Student: How can a helical binder cover a surface that mixes oily side chains with charged ones, when burying the first risks stripping water from the second? The target is a PemK/MazF family toxin of a type II toxin-antitoxin system from Photobacterium phosphoreum.

Target sequence: MVSKFDVVLVNLDPSVGKECQKTRPCVVVSPTDLNNKLGTVQIAPLMSAKRGWVFRPVVQNKVESEVAIDQIRAINKTRIIRNLGHLSAEDAEKVQVVLEAFYAR

Starting minibinder, 92 residues: DEELEELKKDQKEVFEVLQKAKKIAKEYIKALMEIRKELKKNGNKSKKLKKMKREVIAGLFELQKIRDKVAEKLEEIEDMIEELEEELEEHH

Modelled complex:
């Protein structure tokens, strides 16, 4: 059971090959009621702040991280390894306003 | 090597421009959060606030365009540095 703006540890490793073998914390961005009804959820991976992409809001997840809303993807819930917690209300609002700005053009 | 040192100076300057763009984006995001709060207070009825929201969003897209060009230049400089460092090592 996952809620919007939960931080979850996700296996992003493809089932074929070993090009990406990383588990990565991700922010759940799909609505909670849809998450409960569907076998998939929409997530945005947390990234290190390397290149300063403008549409990546900065949140606190043990360390300062960027939410890559430009890399939102659907994943099967079985790829969720564990729930790591929930974004603060302030950080959740940051993600929400950037989502609205980026996708509501 | 003077060429390598000039490229490393350029790399630092371009990287600082990227960091400045990141700081400006944080300020625009803060403005969007404030506009969202004000719109909630008046039931999303303020045309002035909605126009301001659109202007801030347009500014973020313009900033993203600038950041993309600067990042491309940074990659070019990093590639040139890598090539020169490999060349210097081969002349050991």
């Amino acid at each position: 059971m996952v809620s919007k703006f939960d931080v979850v540890l996700v296996n992003l490793d493809p089932s074929v090959g070993k090009e990406c073998q990383k588990t990565r914390p991700c922010v759940v961005v799909s609505p909670t009621d849809l998450n409960n009804k569907l076998g998939t959820v929409q997530i945005a991976p947390l990234m290190s702040a390397k290149r300063g992409w403008v549409f990546r809001p900065v949140v606190q997840n043990k360390v300062e991280s960027e939410v890559a809303i430009d890399q939102i993807r659907a994943i099967n819930k079985t790829r969720i390894i564990r729930n790591l917690g929930h974004l603060s209300a302030e950080d959740a609002e940051k993600v929400q306003v950037v989502l609205e700005a980026f996708y509501a053009r | 090597d003077e060429e390598l040192e000039e490229l490393k100076k350029d790399q630092k300057e371009v990287f600082e421009v990227l960091q400045k763009a990141k700081k400006i984006a944080k300020e625009y995001i803060k403005a969007l959060m404030e506009i969202r709060k004000e719109l909630k207070k008046n039931g999303n009825k303020s045309k002035k606030l909605k126009k301001m929201k659109r202007e801030v969003i347009a500014g973020l897209f313009e900033l993203q365009k600038i950041r993309d060009k600067v990042a491309e230049k940074l990659e070019e400089i990093e590639d040139m540095i890598e090539e020169l460092e490999e060349e210097l090592e081969e002349h050991h």

Tutor: We can judge each candidate against the reference, the best design so far. All structures and outcomes here are model predictions, plausible but never measured. The starting design has no reliable placement on the target.

Student: What do the binder replacements F61R, Q64E and M80K do?

Tutor: The modelled interface deteriorates. All three lie in helix 2, but neither design docks convincingly, so contacts offer no explanation.

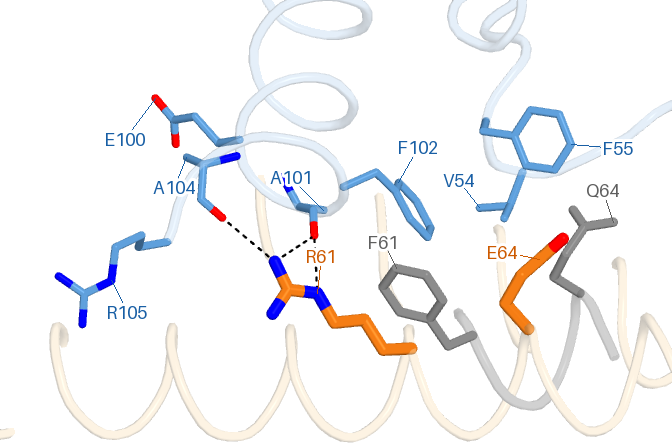
F61R and Q64E near target Phe55, Phe102 and Arg105, with old side chains gray, new ones orange and target residues blue. Here and below, any dashes link polar atoms that lie close in one sampled model; the text goes by what most predictions agree on, which may be fewer bonds.

Student: And I29M with F61M?

Tutor: This pair also makes the modelled interface deteriorate. With a flexible methionine in each helix, the placement remains uncertain.

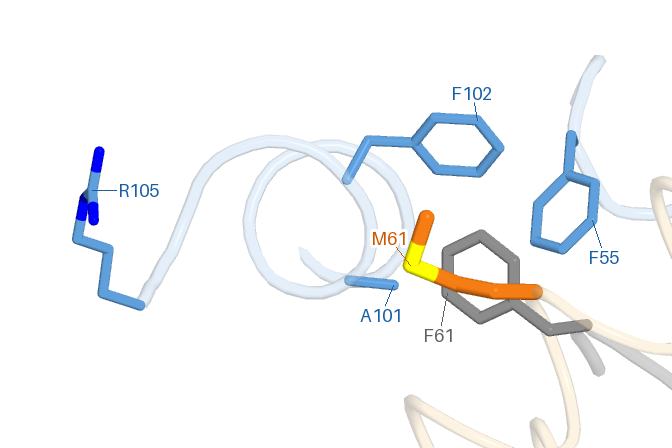
F61M near target Phe55, Phe102 and Arg105.

Student: What about I29A, L32M and Q64M?

Tutor: Again the modelled interface deteriorates. Two aliphatic side chains change in helix 1 and an amide disappears from helix 2, with no dependable contacts to interpret.

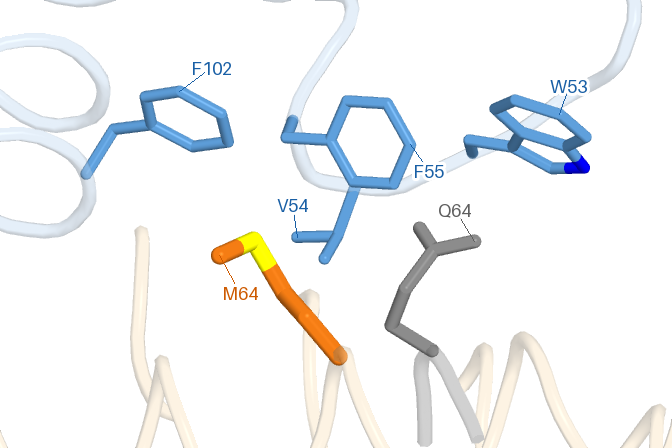
Q64M near target Trp53, Val54 and Phe55.

Student: L60M alone?

Tutor: The modelled interface improves, and this becomes the reference. A credible pose emerges, with Met60 of helix 2 against target Val54 and Phe55. Unbranched methionine may adapt to this hydrophobic loop better than leucine.

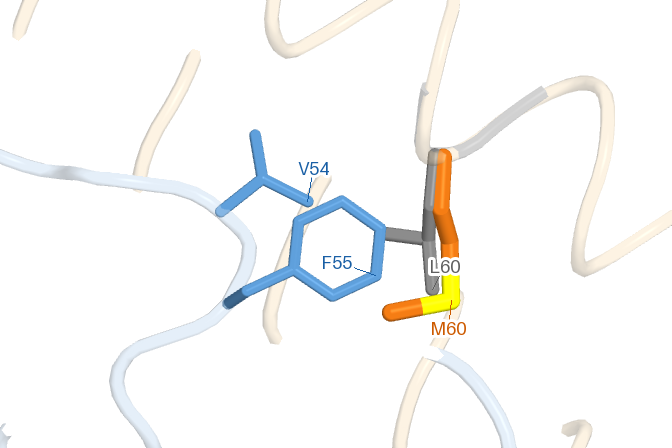
L60M with target Val54 and Phe55.

Student: Building on that, K37F and L63M?

Tutor: The modelled interface deteriorates sharply. In the reference, binder Lys37 grazes target Glu93 and Leu63 rests on target Val54; now the pose is unreliable. Phenylalanine may suit an acidic neighbour poorly, but either replacement could be responsible.

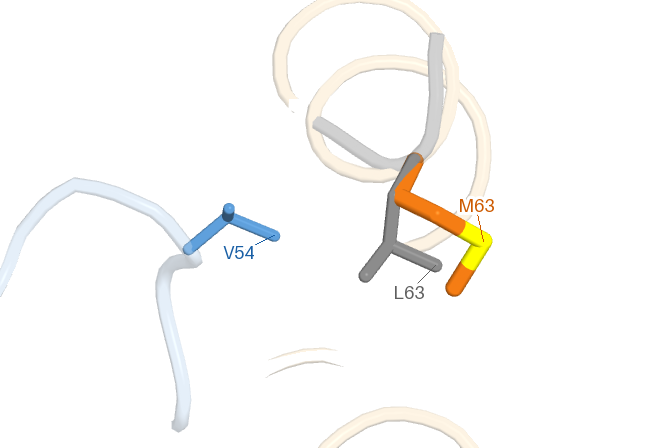
L63M with target Val54.

Student: How do K22E, L32K and F61H fare?

Tutor: They bring a large deterioration in the modelled interface, and docking becomes doubtful. Binder Lys22 normally hydrogen-bonds to the target's Lys50 backbone, Leu32 covers target Val97, and Phe61 meets target Phe55 and Arg105. Reversing a charge while making two hydrophobic contacts polar probably disrupts too much.

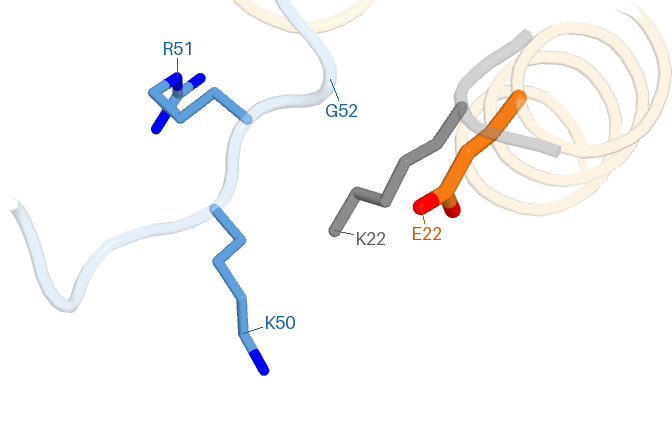
K22E, laid onto the earlier design's pose, near target Lys50, Arg51 and Gly52.

Student: F61M by itself?

Tutor: The modelled interface deteriorates, with no trustworthy pose left. This isolates binder Phe61, whose broad ring seems to fit against target Phe55 and Arg105 better than a slender methionine.

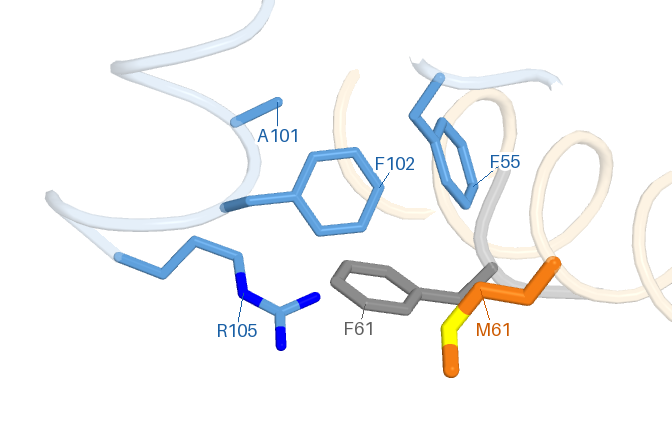
F61M with target Phe55, Ala101, Phe102 and Arg105.

Student: What happens with I29V, L32M and R36K?

Tutor: Conservative as they look, the modelled interface deteriorates and the placement turns uncertain. The reference sets Ile29 against target Lys94 and Val98, and Leu32 against Val97, while its Arg36 forms salt bridges with target Glu93 and Glu100. Altered packing along this target helix may be the cost.

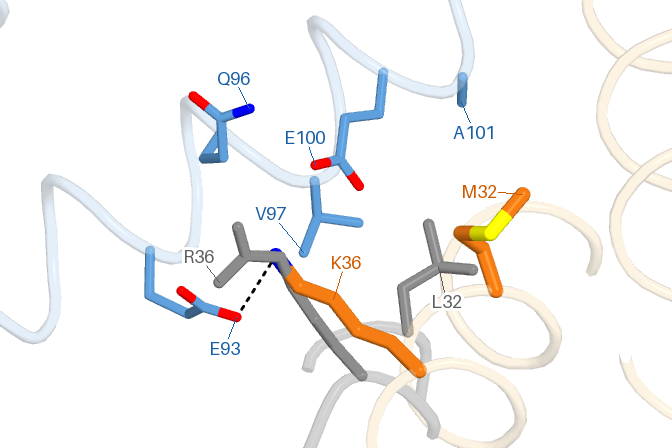
R36K and L32M with target Glu93, Val97 and Glu100.

Student: And L63M, R67K and D68E?

Tutor: Here the modelled interface deteriorates severely, leaving no dependable pose. In the reference, Leu63 contacts target Val54, Arg67 lies against target Arg51 and Trp53 and bonds to the former's backbone, and Asp68 only brushes Trp53. Lysine lacks arginine's flat end group, which may matter beside an aromatic ring.

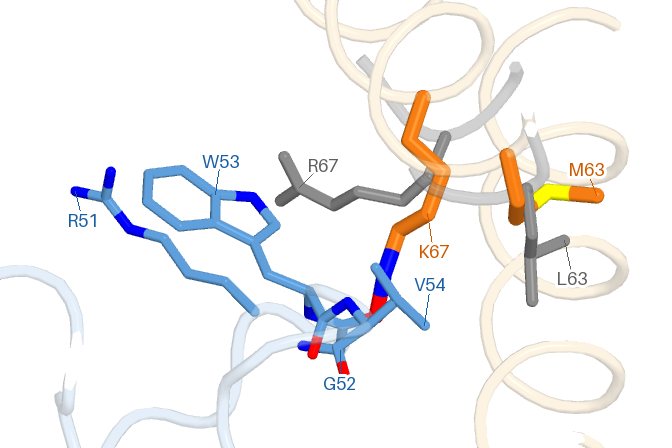
R67K and L63M with target Arg51, Trp53 and Val54.

Student: R36A with K53Q?

Tutor: The modelled interface deteriorates, and the docking is no longer clear. Alanine cannot reproduce binder Arg36's salt bridges or its reach over target Val97, while binder Lys53 only skims target Glu100. That does not show position 36 needs a positive charge.

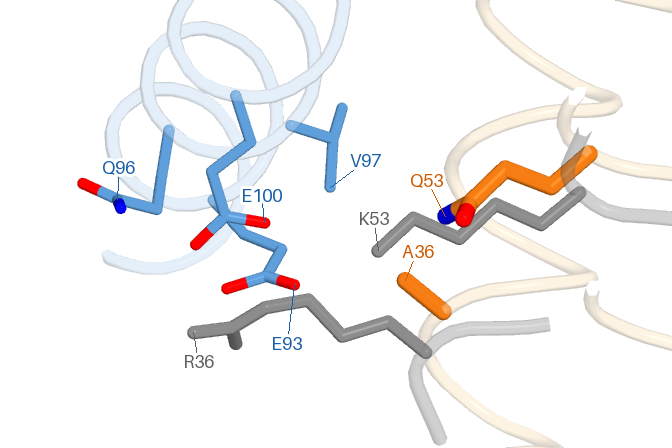
R36A and K53Q with target Glu93, Val97 and Glu100.

Student: What of K37R and R67W?

Tutor: Together they improve the modelled interface, and both are kept. Where lysine hardly reaches target Glu93, Arg37 forms salt bridges with it and Glu90. Trp67 spreads across target Arg51, Gly52 and Trp53, and the backbone hydrogen bond shifts from Arg51 to Gly52. Either gain may outweigh binder Lys22's lost packing on Gly52.

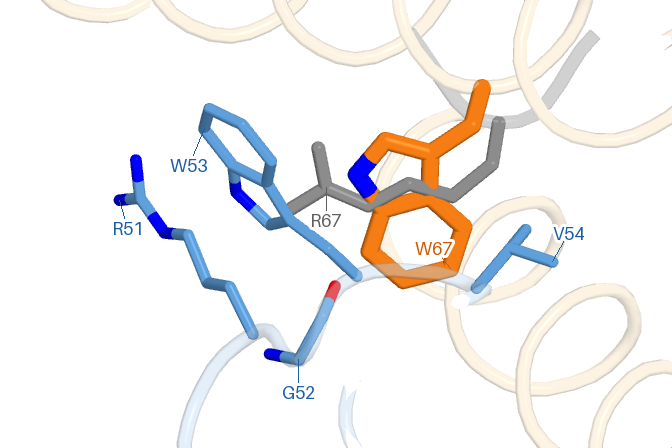
R67W with target Arg51, Gly52, Trp53 and Val54.

Student: Q11R?

Tutor: The modelled interface is essentially unchanged, so the reference stands. Neither side chain at this helix 1 position keeps a lasting hold on the target.

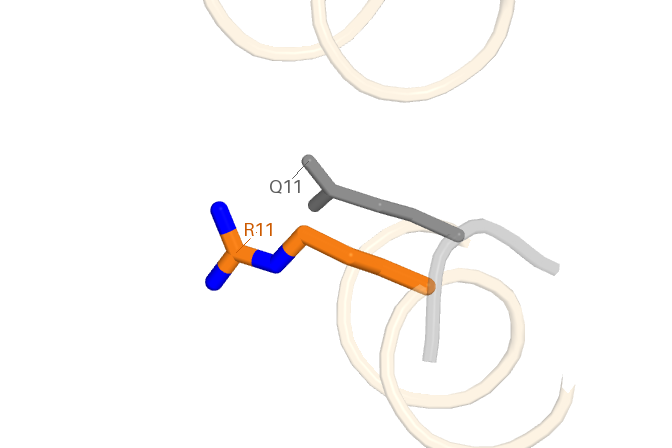
Q11R, with no target residue close enough to show.

Student: What follows from R36D, A58D and Q64D?

Tutor: A large improvement in the modelled interface, giving a new reference. Binder Gln64's packing on target Val54 and Phe55 and its backbone bond give way to a hydrogen bond from Asp64 to target Trp53, whose ring NH suits a carboxylate. Binder Ala25 and Ile29 gain target Phe55, and Lys22 bonds to the target's Gly52 backbone, though Phe61 loses contacts.

Asp58 has no steady partner here, and Asp36 trades a salt bridge with target Glu100 for likely repulsion. Better seating on the loop may compensate, but no single replacement can take the credit.

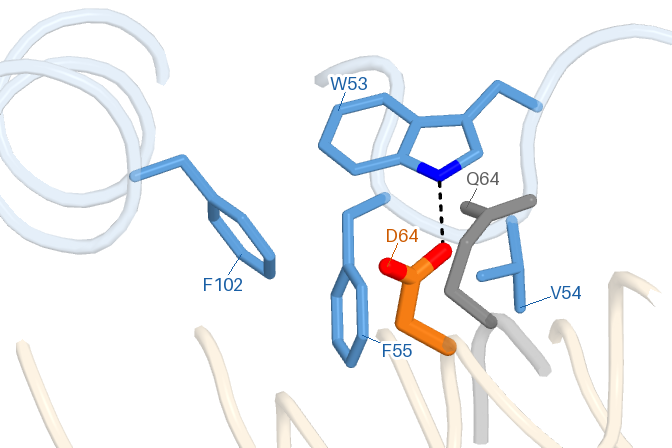
Q64D with target Trp53, Val54 and Phe55.

Student: Next, L18M, A21M and Y28F?

Tutor: The modelled interface improves, so all three carry forward. Their own contacts explain little: position 18 stays clear of the target, 21 still grazes target Val54, and 28 still meets target Phe55, now without a hydroxyl. Elsewhere, binder Lys26 gains target Val58, and binder Ile57 and Phe61 pack against target Arg105, suggesting a small readjustment.

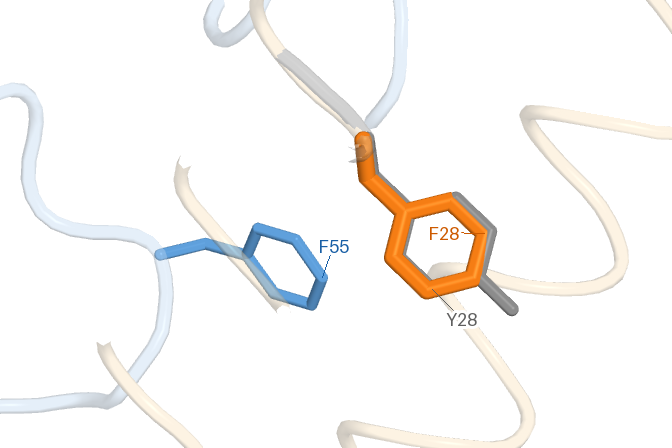
Y28F with target Phe55.

Student: How about F15Y, I57L and F61D?

Tutor: The modelled interface deteriorates greatly, and the pose loses its certainty. The reference's Phe15 lies on target Arg51, its Ile57 on Ala101 and Arg105, and its Phe61 on Phe102 and Arg105. Losing the ring at 61 is a likely contributor, given the result for F61M alone.

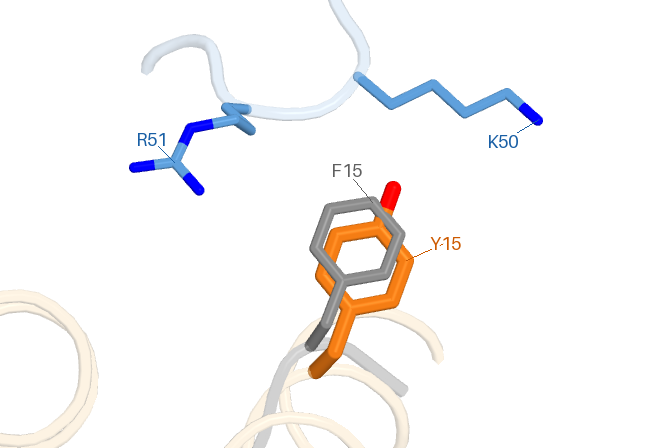
F15Y, laid onto the earlier design's pose, near target Lys50 and Arg51.

Student: And K22L, K26R and E78D?

Tutor: They cause a steep deterioration in the modelled interface. Leu22 still lies on the loop, but cannot make lysine's hydrogen bonds to the target's Gly52 and Trp53 backbone or its salt bridge with target Glu66. Arg26 scarcely reaches target Val58, while Asp78 keeps the salt bridge to target Arg51. Binder residues 25, 28 and 29 all leave target Phe55, and new helix 2 contacts apparently cannot compensate.

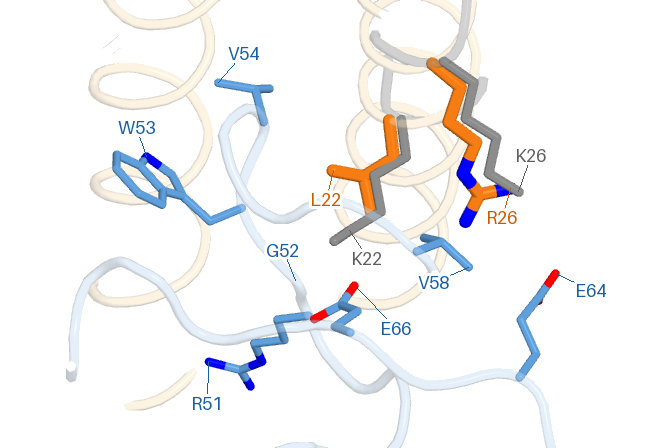
K22L and K26R with target Gly52, Trp53, Val54, Val58 and Glu66.

Student: Which design comes out best overall?

Tutor: The candidate that adds L18M, A21M and Y28F to L60M, K37R, R67W, R36D, A58D and Q64D. Its modelled interface is confidently placed and greatly improved over the start.

Final sequence: DEELEELKKDQKEVFEVMQKMKKIAKEFIKALMEIDRELKKNGNKSKKLKKMKREVIDGMFELDKIWDKVAEKLEEIEDMIEELEEELEEHH

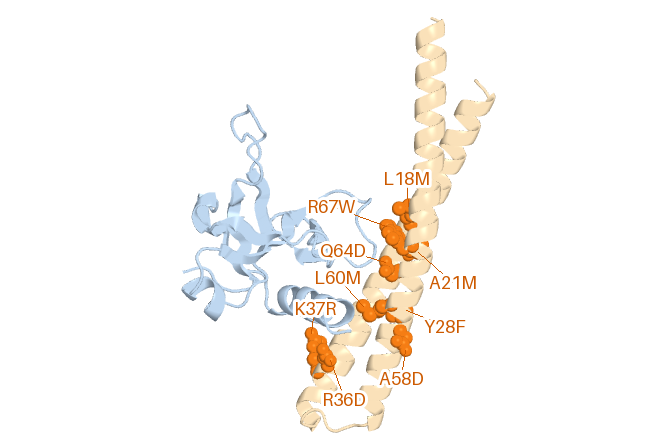
The final complex, with the target pale blue, the binder pale orange and side chains that differ from the start as orange spheres.

Student: So what does this target want from a binder?

Tutor: The predictions favor hydrophobic cover for target Phe55, here from binder Ala25, Phe28, Ile29, Met60 and Leu63. Binder Leu32 and Met33 cover target Val97, Phe61 meets target Phe102 and Arg105, and Trp67 lies on target Trp53. Methionine at 60 and phenylalanine at 61 have the most direct support, from single replacements.

Around that core they favor matched polar groups: binder Lys22 for the loop backbone and target Glu66, Arg37 for target Glu93, Asp64 for target Trp53, and Asp58 and Glu78 for target Arg105 and Arg51, respectively. Asp36 beside target Glu100 may simply be tolerated.

They disfavor losing the phenyl ring at 61 and, on the weaker evidence of combined replacements, removing lysine at 22 or swapping the branched side chains at 29, 32 and 63.